Designing a minibinder against a Phenylobacterium AMP-binding enzyme

Target, an AMP-binding enzyme from Phenylobacterium sp.: MVDDLVRNRTEDGAADILTVGGVRIDAGEIERVIEGHDSVAEAACVGAADGVHAYVVVASDARATDVLEADLKGLVRRDVGPAAAPVEVRFLSGLPRAKSGAVVRRILRKVAAGDLSNLGDPASLVEPAVLDELLKSPASA

Starting binder: SLEGYTDEQKEEVYKARIRKGQRIEREGKRLHAEAERRRRAARPGSEAAERYSKASDKYMRIIVQAQLDIKVAKKLLRHARERIERARAQ

Modelled complex:
């Protein structure tokens, strides 16, 4: 249960700060820990009402597997803390990016909250196909 | 696959990947900037403007991929060097 969720900059730049049971959790720290794993190319972590959601792009000679997901959750639990472990890890072929190349965390925050409405114009992204990946939620069943 | 490589051999591979990624990033940035210049010079809504916009998007994807490849290779290089240092300390 997340006690408090703070955005401290623009929707597409700053990492979220969560408070869970009085513990401060910096989603940016979780991103950096996940990106330390040899199999990870990049990650974006966002806060939602249920906790941290991680969106992960695997390195080109690695594979997205359930074992990797468990390993990443375990890594965060050990290096940051039990409350910081992501409640959800999703593997993507790439993160959603504006024409500038900047990651659009606003889209990820909406997806993590279960709000799939108004994710923006697909043509505004460098690679619109990433929206199709995000709309294929395992939880949509 | 780097299975069977020593950490010293992996170090050389990662350094080469960094150099290659940097070459791709530089050329991608050059091509992206040129596509953007041509897009801005074309009449808004024209077929030429659309063609250059698509080229700009393509080069941005190439730049992003190169930046990720460099970042991963730098991380793997750091980890390989750490393993080499641990082995030498024994």
């Amino acid at each position: 249960m997340v006690d408090d969720l703070v955005r401290n900059r623009t929707e597409d730049g700053a990492a979220d700060i969560l408070t869970v049971g009085g513990v401060r959790i910096d989603a940016g720290e979780i991103e950096r820990v996940i990106e330390g794993h040899d199999s990870v190319a990049e990650a974006a972590c966002v806060g939602a009402a249920d906790g941290v959601h991680a969106y992960v792009v695997v390195a080109s000679d690695a594979r997205a597997t359930d074992v990797l997901e468990a390993d990443l959750k375990g890594l965060v639990r050990r290096d940051v803390g039990p409350a910081a472990a992501p409640v959800e890890v999703r593997f993507l072929s790439g993160l959603p990016r504006a024409k500038s190349g900047a990651v659009v965390r606003r889209i990820l925050r909406k997806v993590a909250a279960g709000d799939l409405s108004n994710l923006g114009d697909p043509a505004s992204l460098v690679e619109p196909a990433v929206l199709d990946e995000l709309l294929k939620s395992p939880a949509s069943a | 696959s780097l299975e069977g490589y020593t950490d010293e051999q992996k170090e050389e591979v990662y350094k080469a990947r960094i150099r290659k990624g940097q070459r791709i990033e530089r050329e991608g940035k050059r091509l992206h900037a040129e596509a953007e210049r041509r897009r801005r010079a074309a009449r808004p809504g024209s077929e030429a403007a659309e063609r250059y916009s698509k080229a700009s998007d393509k080069y941005m994807r190439i730049i992003v991929q190169a930046q990720l490849d460099i970042k991963v290779a730098k991380k793997l290089l750091r980890h390989a060097r750490e393993r080499i240092e641990r082995a030498r300390a024994q």

All structures and binding outcomes here are computer predictions, not measurements.

1. Q: Is binding impaired by the binder mutation Val72Ile?
A: Yes, it is predicted to be severely impaired. Val72, in the binder's second helix, rests against the target's Ala41, while the Ile72 variant cannot be placed reliably on the target. The site may lack room for an extra carbon, but there are no new contacts to confirm this. The starting binder remains the working design.

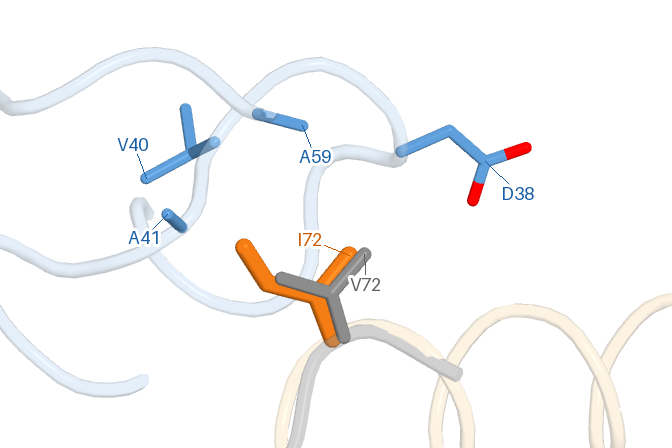
Val72Ile is overlaid on the earlier pose, with the old side chain in gray, the new one in orange, and target residues Asp38, Val40, Ala41 and Ala59 in blue. The close-ups each come from a single predicted structure, whose polar contacts are dashed; the description keeps to bonds found in a majority of the models.

2. Q: Comment on whether Gln9Glu, Asp57Ser and Ile70Lys together favour or disfavour binding to the target.
A: They strongly disfavour predicted binding and are dropped. Binder Asp57 forms a salt bridge with target Lys99, whereas binder Gln9 and Ile70 make no consistent contact. The variant has no dependable docked position. Losing the negative charge at 57 is a plausible cause, but its effect cannot be separated from the others.

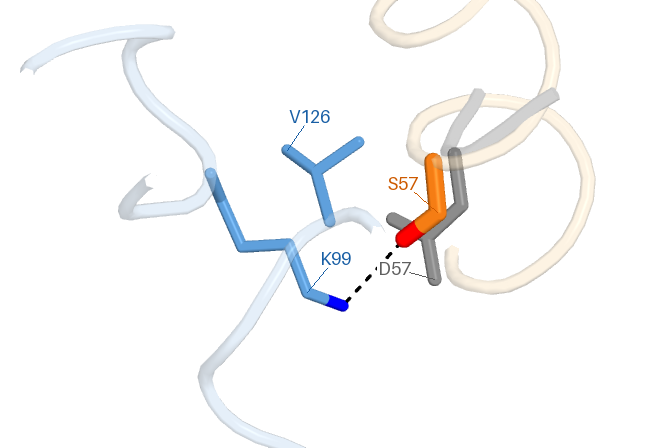
Asp57Ser is shown with target Lys99 and Val126.

3. Q: What happens to binding when the binder carries Tyr52Phe, Arg61Gln and Leu68Arg?
A: Predicted binding improves greatly. Leu68 lies against target Glu42, but Arg68 forms a salt bridge with it and also reaches target Ala41 and Val57, despite the target's positive Arg97 nearby. Gln61 gives up a salt bridge to target Glu127 while keeping the hydrogen bond to the backbone of target Val126. Position 52 stays out of the interface. Arginine's reach and charge seem well suited to position 68, although no mutation is tested alone. All three enter the working design.

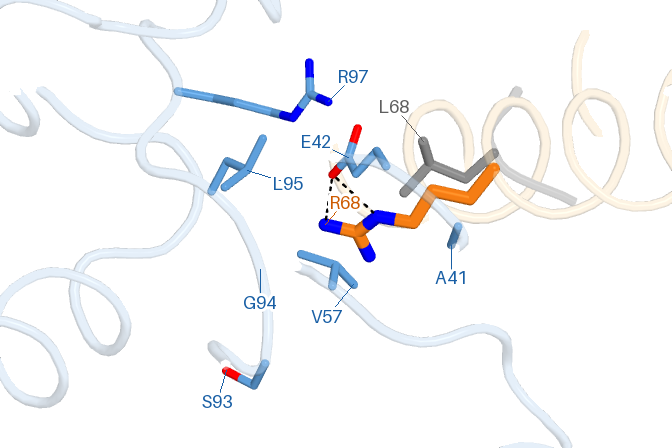
Leu68Arg is shown with target residues including Ala41, Glu42, Val57 and Arg97.

4. Q: Is His79Lys deleterious to binding of the target?
A: No, it is predicted to be about neutral. His79 hydrogen-bonds to Asp38 in a target loop. Lysine makes a salt bridge there instead and adds a hydrogen bond to the backbone of target Gly36. The cost of immobilising a flexible, well-hydrated side chain may offset these gains. The working design keeps His79.

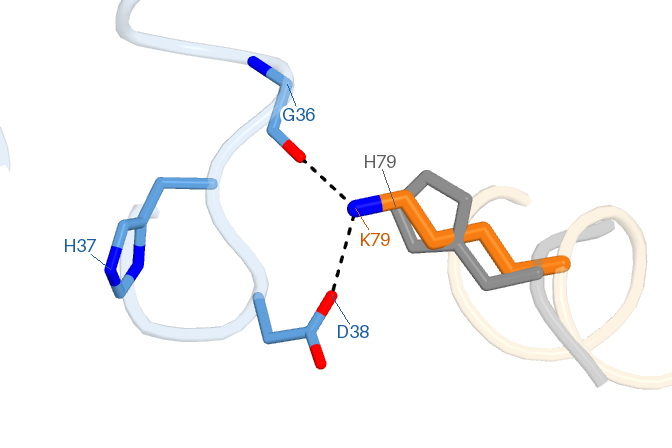
His79Lys is shown with target Gly36, His37 and Asp38.

5. Q: Is binding impaired by Met60Gln?
A: Yes, modelled binding is heavily impaired. Met60 nestles against target loop residues Ser100, Gly101 and Val126. Of these, glutamine retains only Val126, though it hydrogen-bonds to the backbone of target Lys99. Binder Asp57, Gln61 and Val64 also lose packing, and new salt bridges elsewhere do not rescue the design. This patch appears to prefer a flexible nonpolar side chain, and Met60 stays.

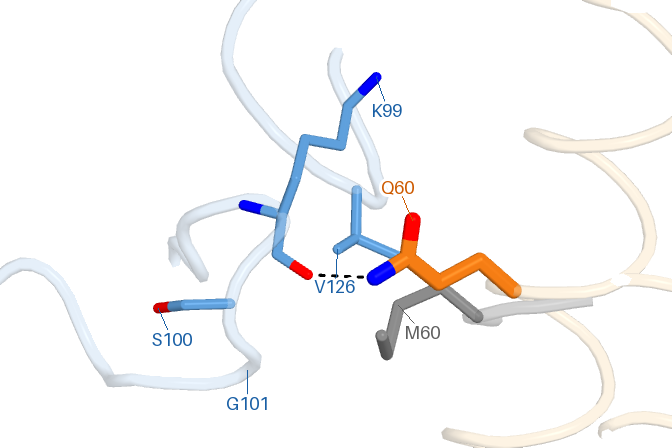
Met60Gln is shown with target Lys99, Ser100, Gly101 and Val126.

6. Q: Comment on whether Val64Trp favours or disfavours binding to the target.
A: It is predicted to disfavour binding strongly. Val64 touches target Arg97, and tryptophan extends further to target Gly101 and Val126. Meanwhile binder Met60 loses target Ser100 and Gly101, and binder Asp57 loses its packing against target Lys99. The large ring probably crowds out its neighbour one helical turn away. Val64 is retained.

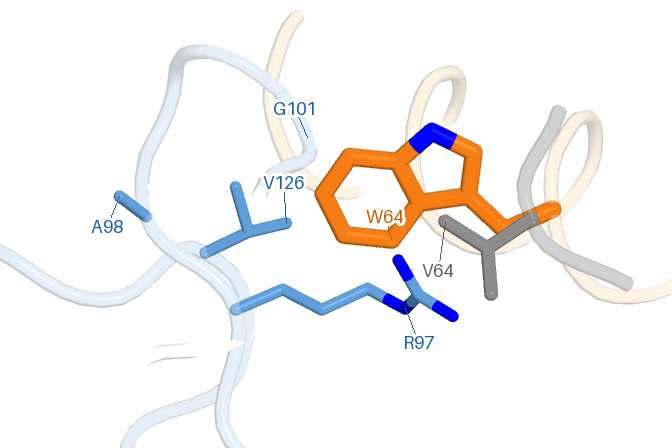
Val64Trp is shown with target Arg97, Ala98, Gly101 and Val126.

7. Q: What happens to binding when the binder carries Gln61Tyr, Arg68Leu and His79Arg?
A: Binding is expected to deteriorate sharply. Tyr61 touches target Glu127 but lacks the hydrogen bond to target Val126. Leu68 meets target Val6 and Glu42 but cannot form a salt bridge. Arg79 engages target Gly36 and Asp38 much as lysine does in design 4, which makes positions 61 and 68 the likelier causes. None of the mutations is kept.

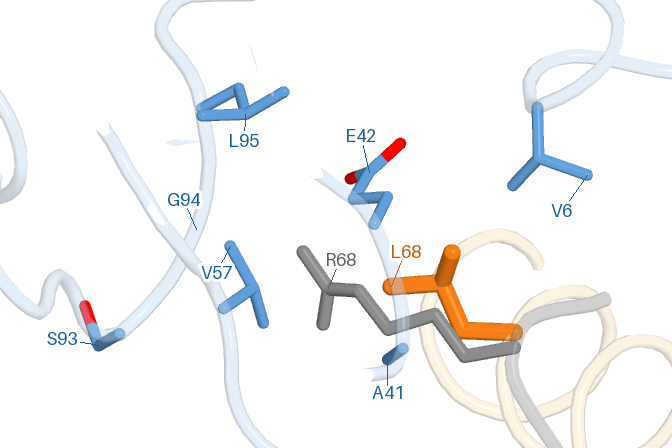
Arg68Leu is shown with target residues including Val6, Ala41, Glu42 and Val57.

8. Q: Is Leu76Arg deleterious to binding of the target?
A: No; it is predicted to be advantageous. Leu76 merely leans on target Asp38. Arginine keeps that contact, hydrogen-bonds to the same residue's backbone and forms a salt bridge with target Asp61. A long cation seems a better match for these acidic loops than a hydrocarbon. Arg17, in the binder's first helix, also pairs with Asp61, though it does so in designs 5 to 7 as well. Arg76 joins the working design.

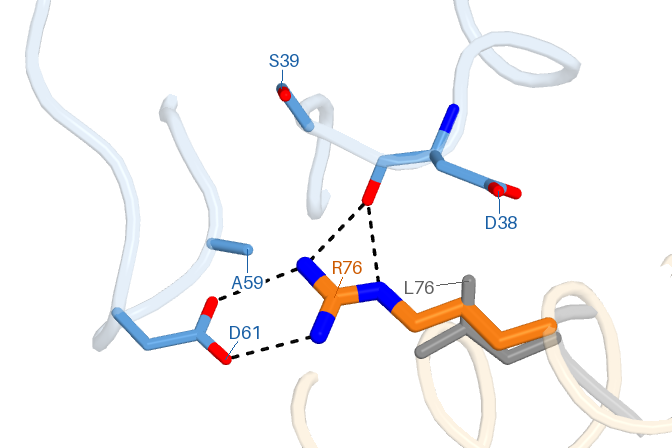
Leu76Arg is shown with target Asp38, Ser39, Ala59 and Asp61.

9. Q: Is binding impaired by Val64Tyr, Arg68Tyr and Arg76Tyr?
A: Yes, computed binding is far weaker. The binder sits differently, and none of the tyrosines holds a lasting contact. These positions lose the packing against target Arg97 and the salt bridges to target Glu42 and Asp61. Added bulk and lost charge may both contribute. The working design is unchanged.

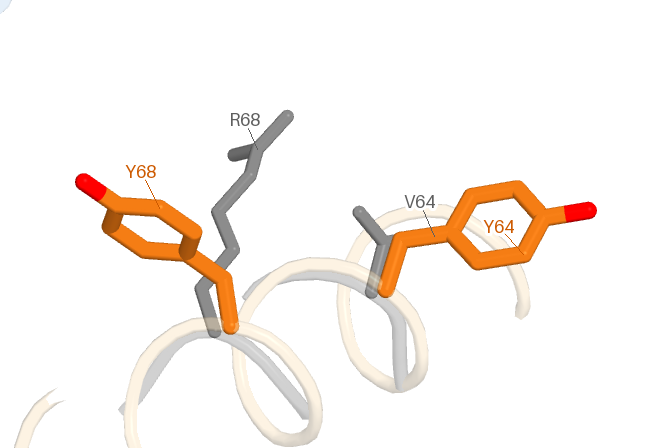
Arg68Tyr and Val64Tyr are shown with the old binder overlaid on the new pose and no target residue near enough to draw.

10. Q: Comment on whether Gln61Tyr, Arg68Leu and Ala80Val together favour or disfavour binding.
A: They disfavour predicted binding and are set aside. Tyr61 again lacks the hydrogen bond to target Val126. Leu68 touches target Ala41 and Glu42, but loses target Val57 and the salt bridge. Position 80 has no regular contact in either form. As in design 7, the missing polar interactions are a likely explanation.

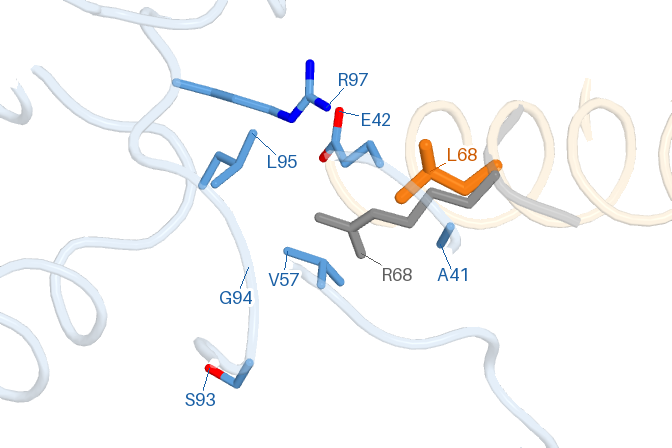
Arg68Leu is shown with target residues including Ala41, Glu42, Val57 and Arg97.

11. Q: What happens to binding when the binder carries Gln61Tyr, Asp69Ala and His79Arg?
A: Predicted binding deteriorates greatly. Tyr61 lies against target Val126 and Glu127 without the backbone hydrogen bond, and Ala69 loses a glancing contact with target Ser60. Arg79 pairs with target Asp38, while binder Arg17 parts from target Asp61. Every design containing Tyr61 fares poorly, here even with Arg68 present, but none isolates it. The working design stands.

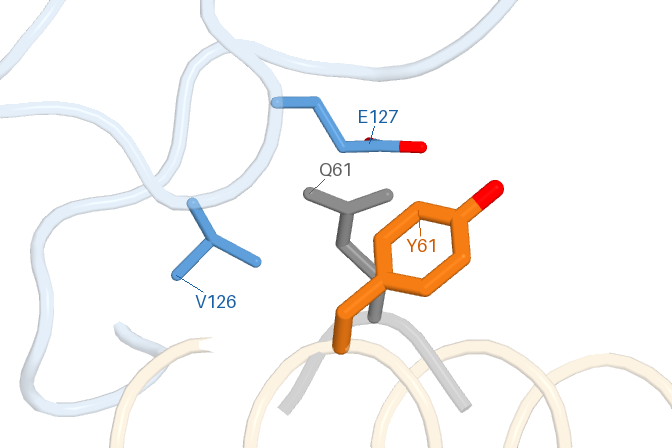
Gln61Tyr is shown with target Val126 and Glu127.

12. Q: Is the combination of Arg17Lys, Asp57Phe and His79Asn deleterious to binding?
A: Yes, it is predicted to be highly deleterious. Lys17 does not hold on to target Asp61, and Phe57 touches target Lys99 without a charge to pair with it. Asn79 hydrogen-bonds to target Asp38, as histidine does, and also to the backbone of target Gly36. The salt bridges lost at 17 and 57 may explain the result, although contacts of binder Met60 and Arg68 shift too. All three mutations are discarded.

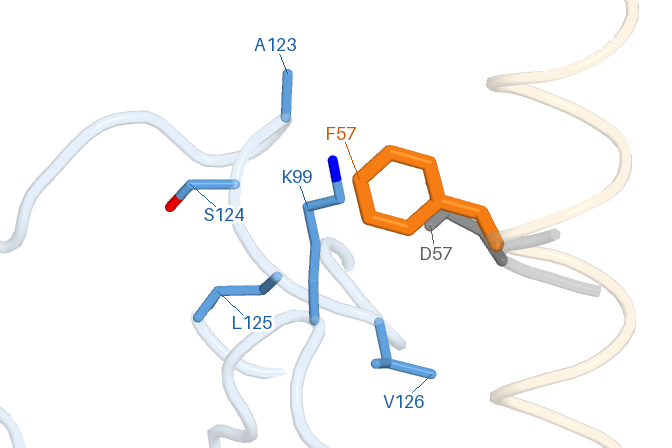
Asp57Phe is shown with target Lys99 and the stretch from Ala123 to Val126.

13. Q: Is binding impaired by Gly21Ala, Glu47Pro and Val64Leu?
A: Yes, predicted binding is impaired. Leu64 keeps target Arg97 and adds target Val126, but binder Met60 loses target Ser100 and Gly101, and binder Arg68 loses target Val57. The resemblance to design 6 suggests crowding at position 64. Positions 21 and 47 stay off the target, though their mutations could affect the binder's helices. Nothing is carried forward.

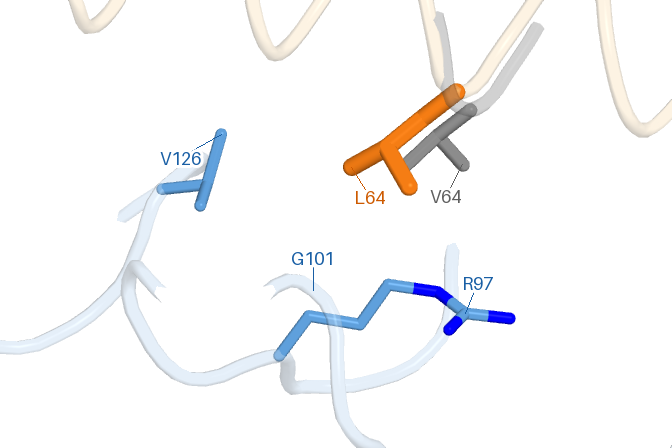
Val64Leu is shown with target Arg97, Gly101 and Val126.

14. Q: Comment on whether Lys75Ala favours or disfavours binding to the target.
A: It strongly disfavours modelled binding. Lys75 hydrogen-bonds to the backbone of target Glu35, His37 and Val40, where a helix ends and runs into a loop. Such exposed carbonyl oxygens are good partners for lysine's ammonium group. Alanine only grazes target Gly36 and Asp38, so an anchor appears to be lost. Lys75 stays.

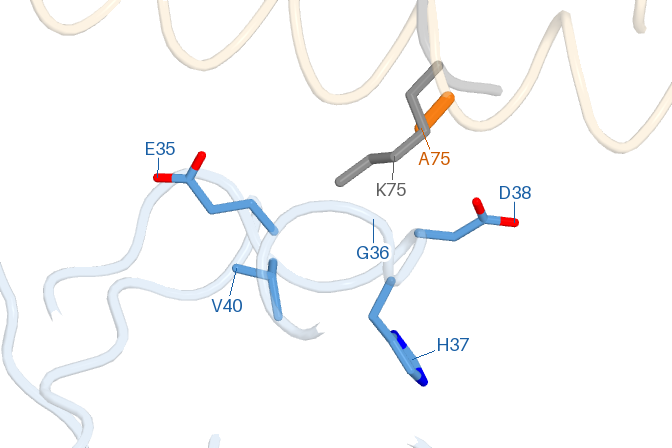
Lys75Ala is shown with target Glu35, Gly36, His37, Asp38 and Val40.

15. Q: What happens to binding when the binder carries Arg76Gln?
A: Binding is predicted to deteriorate steeply. Glutamine preserves the contacts with target Asp38, but the salt bridge to target Asp61 becomes an ordinary hydrogen bond, and binder Met60 loses target Ser100. New hydrogen bonds from binder Gln65 and Asp69 to target Ser60 do not compensate. Positive charge seems to matter here, and Arg76 is kept.

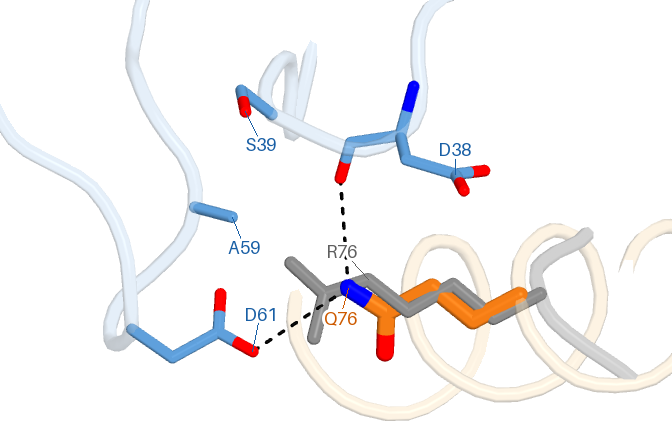
Arg76Gln is shown with target Asp38, Ser39, Ala59 and Asp61.

16. Q: Is Arg76Lys deleterious to binding of the target?
A: Yes, it is predicted to be deleterious, though less so than glutamine. Lysine keeps the salt bridge to target Asp61 and still touches target Asp38, but misses the backbone hydrogen bond. Arginine's broad guanidinium group probably helps it serve both partners at once. The working design retains Arg76.

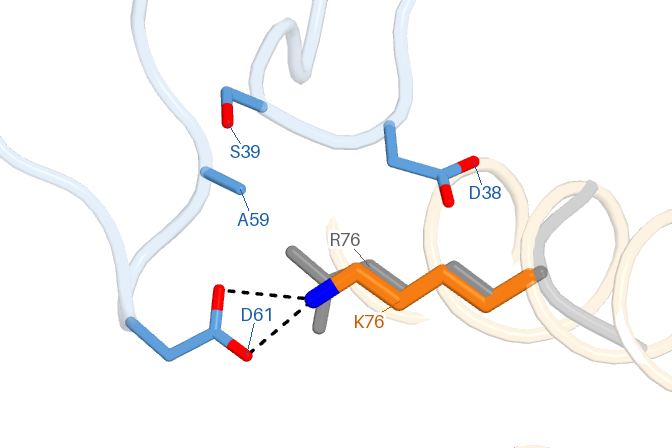
Arg76Lys is shown with target Asp38, Ser39, Ala59 and Asp61.

The best overall is design 8, which carries Tyr52Phe, Arg61Gln, Leu68Arg and Leu76Arg. Its interface is modelled with confidence, and its predicted binding is far better than the starting binder's.

Final binder: SLEGYTDEQKEEVYKARIRKGQRIEREGKRLHAEAERRRRAARPGSEAAERFSKASDKYMQIIVQAQRDIKVAKKRLRHARERIERARAQ

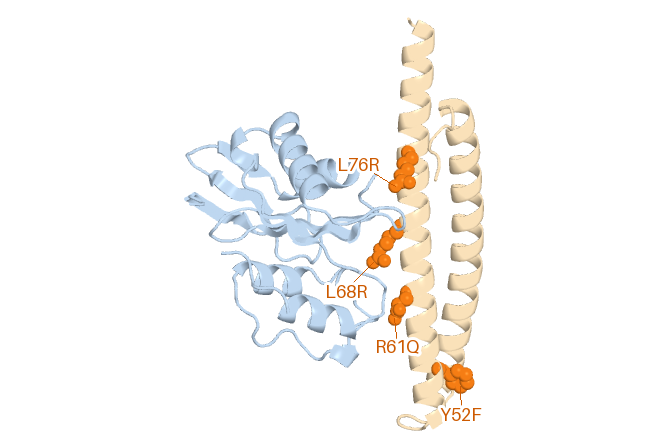
The final complex shows the target in pale blue and the binder in pale orange, with side chains that differ from the start as orange spheres.

The predictions favour a binder whose second helix presents positive side chains to the target's acidic surface. Single mutations give the clearest support to binder Lys75, which bonds to backbone between target Glu35 and Val40, and binder Arg76, which links target Asp38 and Asp61. Binder Arg68 opposite target Glu42 is supported only by combined mutations. The same holds for binder Asp57 opposite target Lys99, binder Gln61 at the backbone of target Val126, and binder Arg17 opposite target Asp61.

Against the target loops around Arg97, Gly101 and Val126, the predictions favour a flexible, nonpolar methionine at binder position 60 beside a small valine at 64. Valine is also preferred to isoleucine at 72, while 79 accepts histidine or lysine. The changes to avoid are added bulk at 64 or 72, a polar amide at 60, and loss of positive charge at 75 or 76. Tyrosine at 61 and uncharged residues at 57 or 68 also look unfavourable, with less certainty.